# Nanobody substitutions against a gene transfer agent family protein

The target is a gene transfer agent family protein from Alphaproteobacteria.

Target sequence: MISVTGFFGDQERAFTLTDDMLLELEAKTGAGVGTIFQRLTAQAFGLADLVEVIRLGLIGGGCNPQEAERLVNAYARNRPISEILPLATTILAARWLGTEEVQHAD

Starting nanobody, numbered sequentially along the chain: QVQLVETGGGLVQPGGSLKLSCAASGSDFSEIFQGWYRQAPGKQRELVATMFDGNYIISEDSVKGRFTISRDNAKNTVYLQMNSLKPEDTAVYYCNAFDLNFWFPKYWGQGTQVTVSS

Computed backbone of the complex, before any changes:
């Protein structure tokens, strides 16, 4: 299993965008994950893109939904975008970085 | 063009440690993930650990707590500190660079052999 780890707020935390979390991300932002990723890389993201990636990453990493909401309210919302953009980018990009490519055999 | 140079592989006993280094050079990327994959004989190349900046790490669960990735941003160099090595960690370790602006091209080093054997 591939996951993202790092210090967020007051302790080391885990983030994983499971397929269920990705589907919820798509529903909440109104865009497919490919479009969301393009927004992040092109500096065209909305605040909801960043905050929802982090929140849903926390839930997928094992945090209960109420605690995930508390954590983003405390440590993501109303913070400089430069502080949360790297985290959101890393969480989303992890779904691109799995087992790689040597396998073209079909 | 990005060029990747790996160093630090070798033979080590179980429980031992190694530190791998990967220096990236070139000017084609504005934002990159740099990291490590490994390939054991007869297996697909799998992600070990990678990072975009110094604060957050993407890694495989089987190495968490034993392997630590770090980055020297001034040198565009990532390191993989491998502790508590096990025979199943035996593989060729490849450095990788993934530019966020290029969804499919990836850059690879030539690999460095890590062998964990008594």
């Amino acid at each position: 299993m591939i996951s993202v780890t790092g210090f967020f707020g007051d302790q080391e935390r885990a983030f994983t965008l499971t397929d269920d979390m990705l589907l919820e991300l798509e529903a909440k932002t109104g865009a497919g994950v490919g479009t969301i990723f393009q927004r992040l890389t092109a500096q065209a993201f909305g605040l909801a893109d960043l905050v929802e990636v982090i929140r849903l990453g926390l839930i997928g990493g094992g945090c209960n939904p109420q605690e995930a909401e508390r954590l983003v309210n405390a440590y993501a919302r109303n913070r400089p975008i430069s502080e949360i953009l790297p985290l959101a980018t890393t969480i989303l990009a992890a779904r691109w970085l799995g087992t790689e490519e040597v396998q073209h055999a079909d | 063009q990005v060029q990747l140079v790996e160093t630090g592989g070798g033979l080590v006993q179980p429980g031992g440690s190694l530190k791998l280094s990967c220096a990236a050079s070139g000017s084609d990327f504005s934002e990159i993930f740099q990291g490590w994959y490994r390939q054991a004989p007869g297996k697909q190349r799998e992600l070990v650990a990678t990072m975009f900046d110094g604060n957050y790490i993407i890694s495989e669960d089987s190495v968490k707590g034993r392997f630590t990735i770090s980055r020297d941003n001034a040198k565009n160099t990532v390191y993989l500190q491998m502790n508590s090595l096990k025979p199943e960690d035996t593989a060729v370790y490849y450095c990788n660079a993934f530019d966020l602006n290029f969804w499919f091209p990836k850059y690879w080093g030539q690999g460095t052999q890590v062998t964990v054997s008594s």

All structures and changes in binding described here are computational predictions, and none has been checked by experiment.

## K106H

The K106H mutant, altered in CDR3, outperforms the starting nanobody in silico. Lysine has no lasting contact with the target, whereas histidine rests against E100 in a target loop. A compact ring may settle there more readily than a long, flexible chain. This mutant becomes the parent.

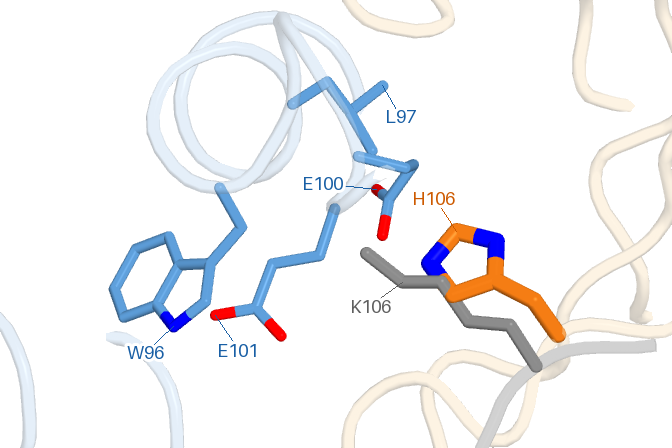
K106H near target W96, L97, E100 and E101, with the old side chain gray, the new one orange and the target blue. The close-ups each come from a single predicted structure, whose polar contacts are dashed; the text counts only contacts that most of the models share.

## Y56I and N101E

Combining Y56I in CDR2 with N101E in CDR3 ranks far worse than the parent. Binder Y56 lies against target strand residues G6 and F7 and helix residues L87 and T90, and hydrogen-bonds to the F7 backbone; binder N101 has no stable contact. The mutant cannot be placed reliably, so its contacts offer no explanation.

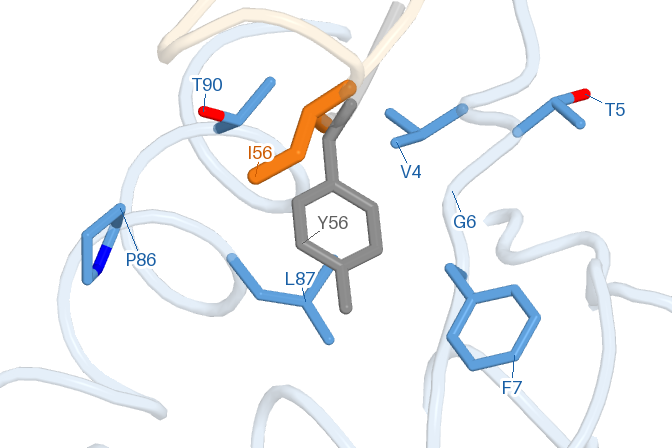
Y56I beside target G6, F7, L87 and T90.

## Y56I

On its own, Y56I underperforms in silico. Isoleucine gives up the tyrosine's contacts and takes over a backbone hydrogen bond to target T5 from binder I57. Binder I58 also leaves target T90 and A94. CDR2 appears to slip along the target strand when the ring is missing.

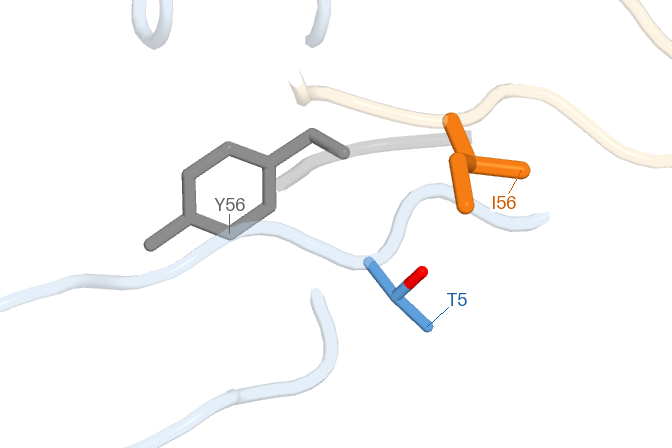
Y56I near target T5, with the old binder superimposed on the new pose.

## D53P and Y56I

With both D53P and Y56I in CDR2, the mutant ranks far worse. Binder D53 has no regular partner in the parent, but proline could constrain a loop already deprived of its tyrosine. No dependable pose emerges to test that idea.

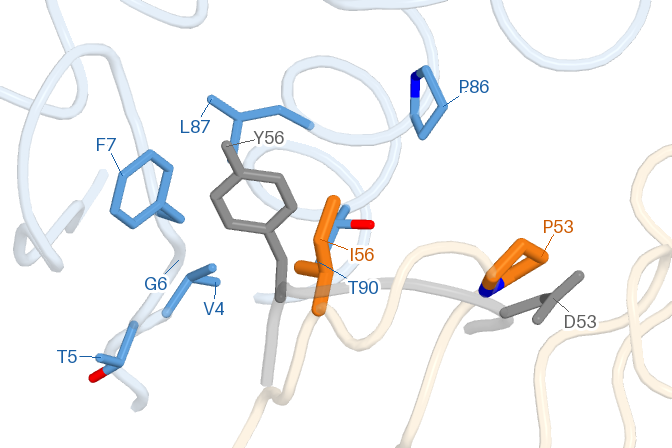
D53P and Y56I near target G6, F7, P86, L87 and T90.

## F33G and N101A

The mutant carrying F33G in CDR1 and N101A in CDR3 ranks worse. Binder F33 covers T90 and A93 on the target helix, which glycine cannot reach, and position 101 remains out of contact. Binder F52 moves onto T90. The lost aromatic cover is a plausible cause, though neither substitution is isolated.

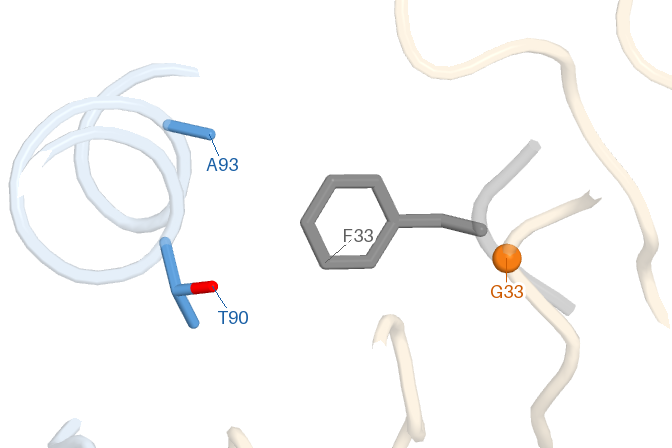
F33G opposite target T90 and A93.

## Y56I and W103I

Pairing Y56I with the CDR3 substitution W103I underperforms by a wide margin in silico. CDR2 slips as it does with Y56I alone. Binder W103 only grazes target F37, and isoleucine finds no consistent partner here. That small change does not readily explain the larger penalty.

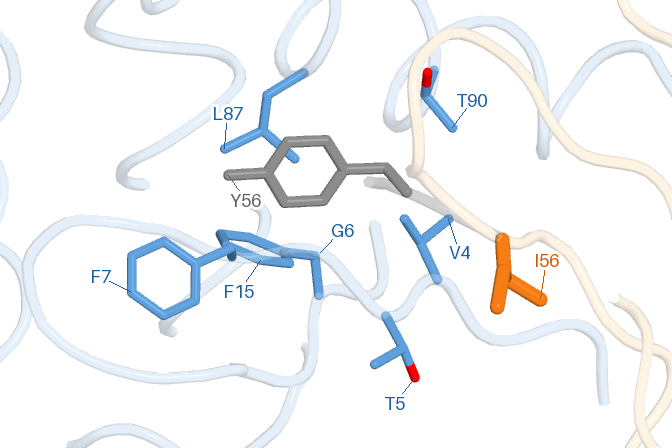
Y56I among target T5, G6, F7, L87 and T90.

## D53P and N101E

Together, D53P and N101E rank far worse than the parent. The proline merely brushes target P86, and the glutamate stays out of contact. Binder F52 replaces F33 on target T90 and A93, while binder Y37 loses target E100. The harm may therefore be indirect, arising from rearranged loops.

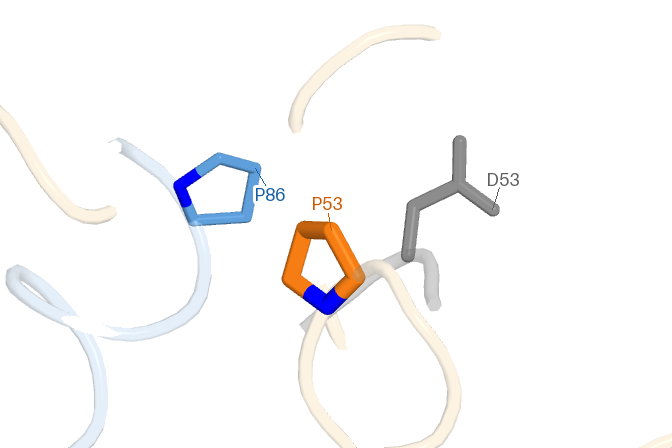
D53P next to target P86.

## I57L and L100F

Substituting I57L in CDR2 and L100F in CDR3 gives a mutant that ranks worse. Phenylalanine keeps the leucine's contacts with target F37 and T89 and adds L40, T41 and A93. Binder L57 meets target I2, V4, A94 and L97, but the backbone bond to T5 disappears, as does binder Y56's bond to target F7. Extra hydrophobic contact apparently fails to compensate for disturbed strand pairing.

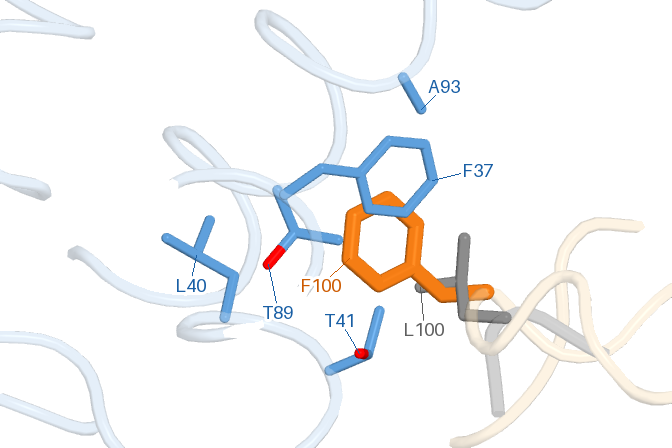
L100F among target F37, L40, T41, T89 and A93.

## Y56N and F104Q

The double mutant Y56N/F104Q heavily underperforms in silico. In the parent, Y56 bridges the target's strand and helix, and CDR3 residue F104 lies against target F37 and W96. Polar amides are probably poor replacements for these rings, but the mutant's placement is too uncertain to apportion the loss.

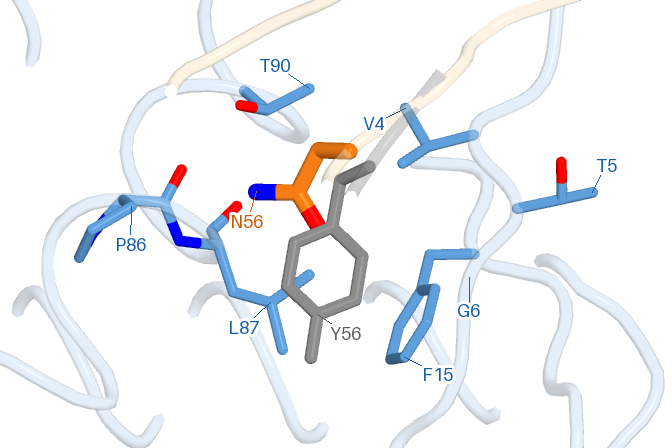
Y56N near target G6, L87 and T90, with the mutant superimposed on the earlier design's pose.

## D99L

D99L, in CDR3, ranks about level with the parent. Neither aspartate nor leucine keeps contact with the target, consistent with a position that tolerates the loss of charge. The parent is retained.

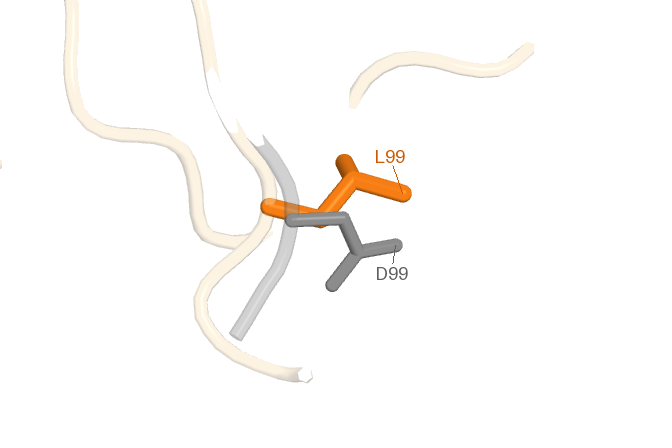
D99L, with no target residue close enough to be drawn.

## W103I and P105N

The CDR3 pair W103I and P105N outperforms the parent in silico. Where tryptophan only skims target F37, isoleucine now nestles against both F37 and W96. Position 105 touches nothing consistently before or after, although removing proline may let the loop adjust. The gain cannot be assigned to either substitution alone, and both pass into the new parent.

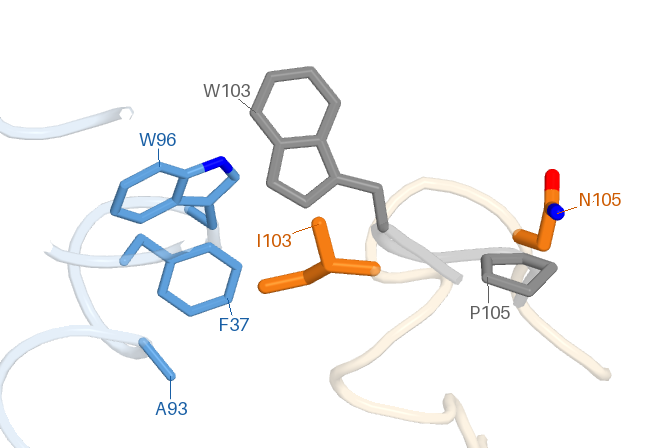
W103I and P105N near target F37, A93 and W96.

## L100V

Shortening the CDR3 side chain with L100V leaves the ranking essentially unchanged. Valine preserves the contacts with target F37, T41 and T89, and binder I103 gains target A93. A smaller aliphatic residue seems sufficient, but the substitution is not adopted.

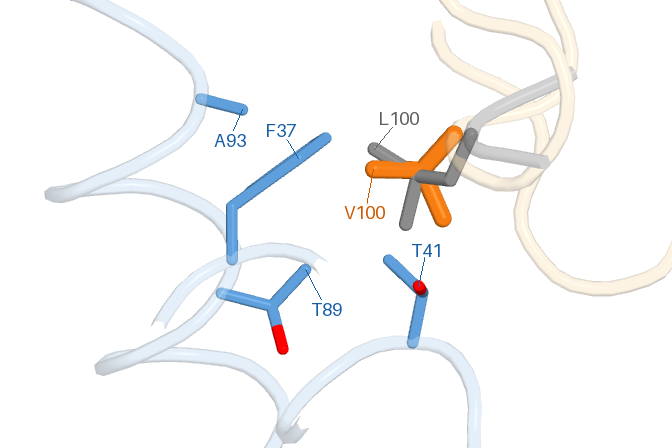
L100V against target F37, T41, T89 and A93.

## D53Y and Y56H

With D53Y and Y56H in CDR2, the design ranks far worse. Binder Y53 strengthens a marginal contact with target P86. Histidine stays on the helix at target P86, L87 and T90, but loses G6, F7 and the hydrogen bond to F7. The shorter ring may be unable to span helix and strand, though D53Y could also contribute.

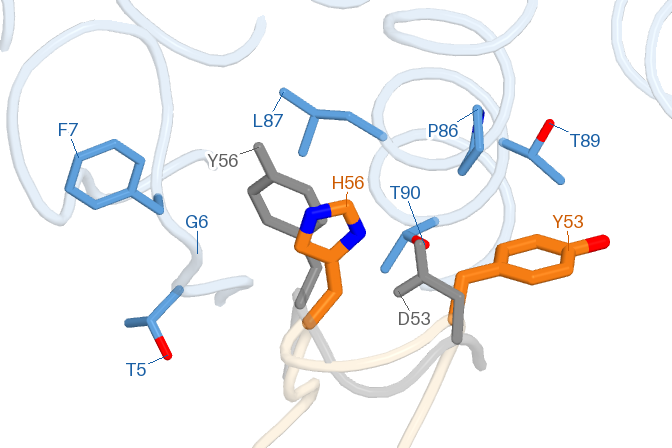
D53Y and Y56H beside target G6, F7, P86, L87 and T90.

## I103T

I103T performs about as well as the parent in silico. Threonine loses target F37 and W96, but binder F104 picks up F37, binder F98 picks up W96, and binder H106 hydrogen-bonds to target E100. Neighboring residues seem able to compensate. The parent keeps I103.

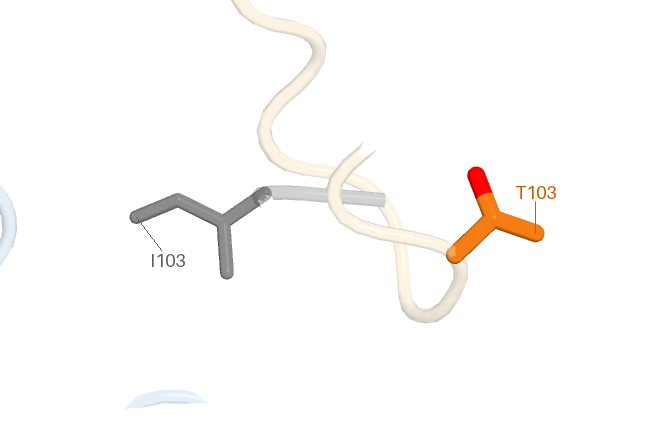
I103T, with the old binder superimposed on the new pose and no target residue near enough to show.

## Y56R

The single substitution Y56R ranks far worse. Arginine forms a salt bridge with target E12 and contacts T5, including a backbone hydrogen bond, but abandons all the tyrosine's partners. A new charge pair is evidently a poor trade for a ring seated between strand and helix.

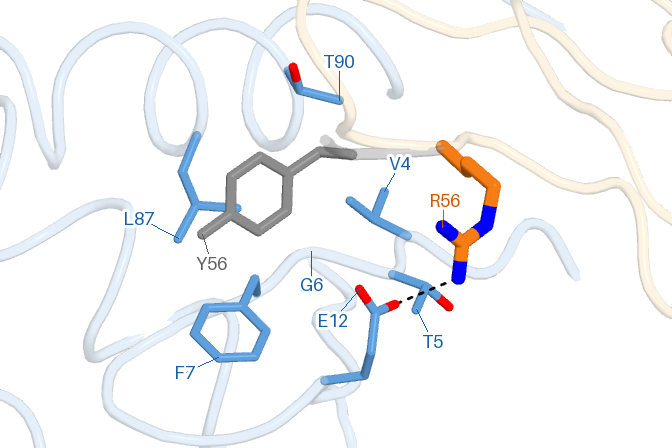
Y56R near target T5, G6, F7, E12, L87 and T90.

## I57M and L100V

Introducing I57M together with L100V yields a mutant that ranks better. Methionine preserves the backbone bond to target T5, and valine retains target F37 and T41 while releasing T89. Binder Y56 trades target T90 for F15, and binder I103 gains target A93. Since L100V alone is neutral on this parent, the benefit probably comes from I57M or the combination. Both are carried forward.

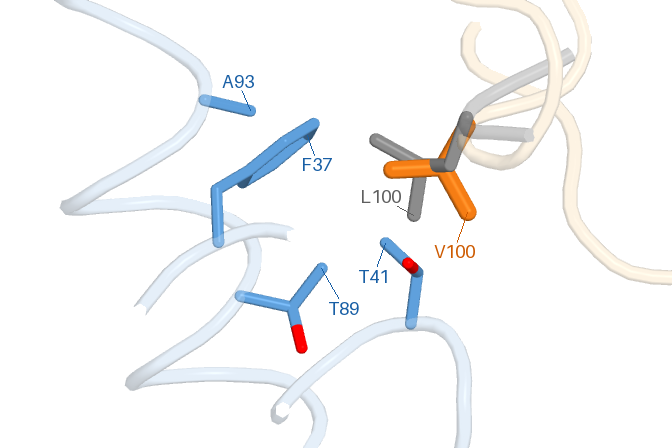
L100V near target F37, T41, T89 and A93.

## F33R and I58V

F33R in CDR1 with I58V in CDR2 underperforms sharply in silico. Arginine does not keep phenylalanine's hold on target T90 and A93. Valine retains the isoleucine's contacts with target A94 and L97 but loses T90. Binder F52 shifts from target P86 and T89 toward the vacated surface. Both substitutions withdraw nonpolar cover from the same helix, a likely source of the penalty.

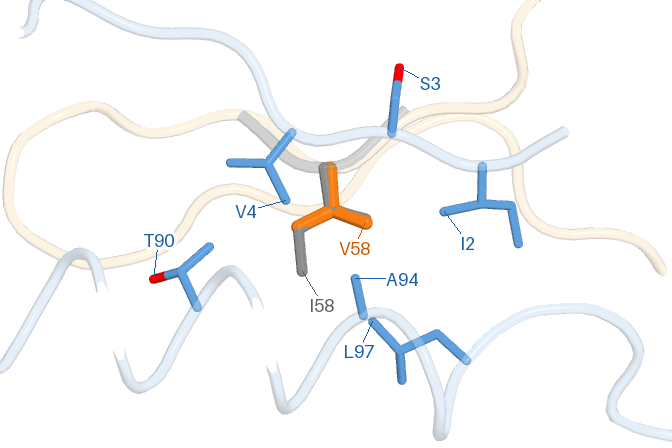
I58V near target V4, T90, A94 and L97.

## D53E and F98Y

The mutant with D53E in CDR2 and F98Y in CDR3 ranks far worse. Position 53 still touches target P86, and position 98 still touches target L97. However, binder Y56 loses target G6 and its bond to F7, pairing with T5 instead. Even conservative substitutions can apparently displace CDR2, although the contacts do not reveal which is responsible.

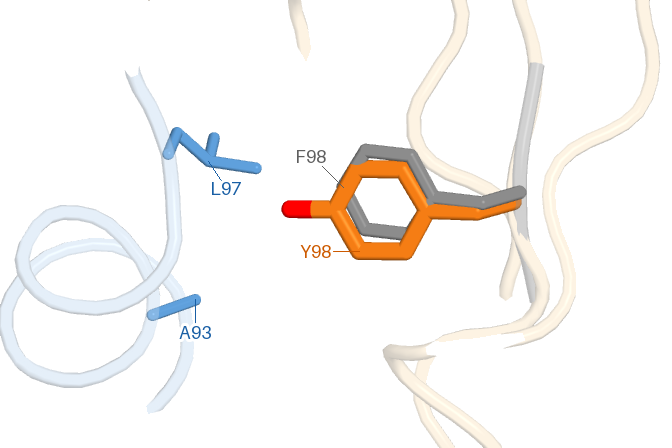
F98Y beside target A93 and L97.

## What the target wants from a binder

The best design carries I57M, L100V, W103I, P105N and K106H. It ranks far better than the starting nanobody, and its interface is predicted with confidence.

Final sequence: QVQLVETGGGLVQPGGSLKLSCAASGSDFSEIFQGWYRQAPGKQRELVATMFDGNYMISEDSVKGRFTISRDNAKNTVYLQMNSLKPEDTAVYYCNAFDVNFIFNHYWGQGTQVTVSS

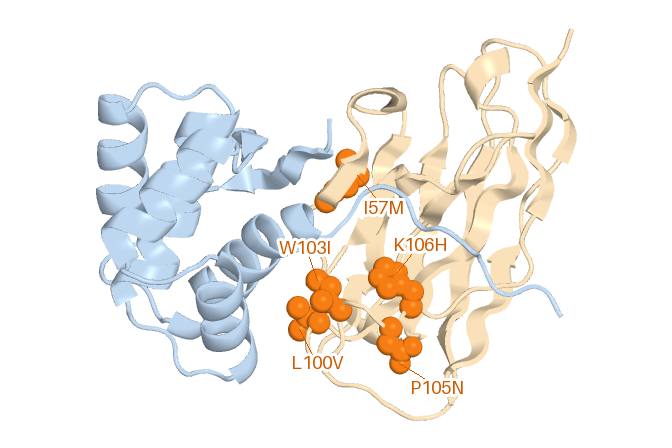
The final complex, with the target pale blue, the binder pale orange and the side chains that differ from the start as orange spheres.

The predictions favor a CDR2 that pairs with the target's N-terminal strand, with backbone hydrogen bonds from binder M57, S59 and D61 to target T5, S3 and M1, respectively. Tyrosine is preferred at binder position 56, where it links this strand to helix residue L87 and bonds to the F7 backbone. Every mutant that replaces it ranks worse.

On the target helices, the models favor nonpolar side chains: binder F33 over target T90 and A93, and binder I58 over target T90, A94 and L97. In CDR3, leucine or valine at 100 suits target F37 and T41. Isoleucine at 103 fits against target F37 and W96, although threonine is tolerated, and phenylalanines at 98 and 104 cover target L97 and W96. Histidine is favored over lysine at 106, even though its contact with target E100 does not persist in the final model.

The predictions argue against stripping aromatic rings from the interface, and against added bulk or a salt bridge gained at the expense of CDR2's alignment or the contacts of binder Y56. Substitutions at binder positions 53 and 101 also warrant caution: all accompany worse rankings, though none is tested alone.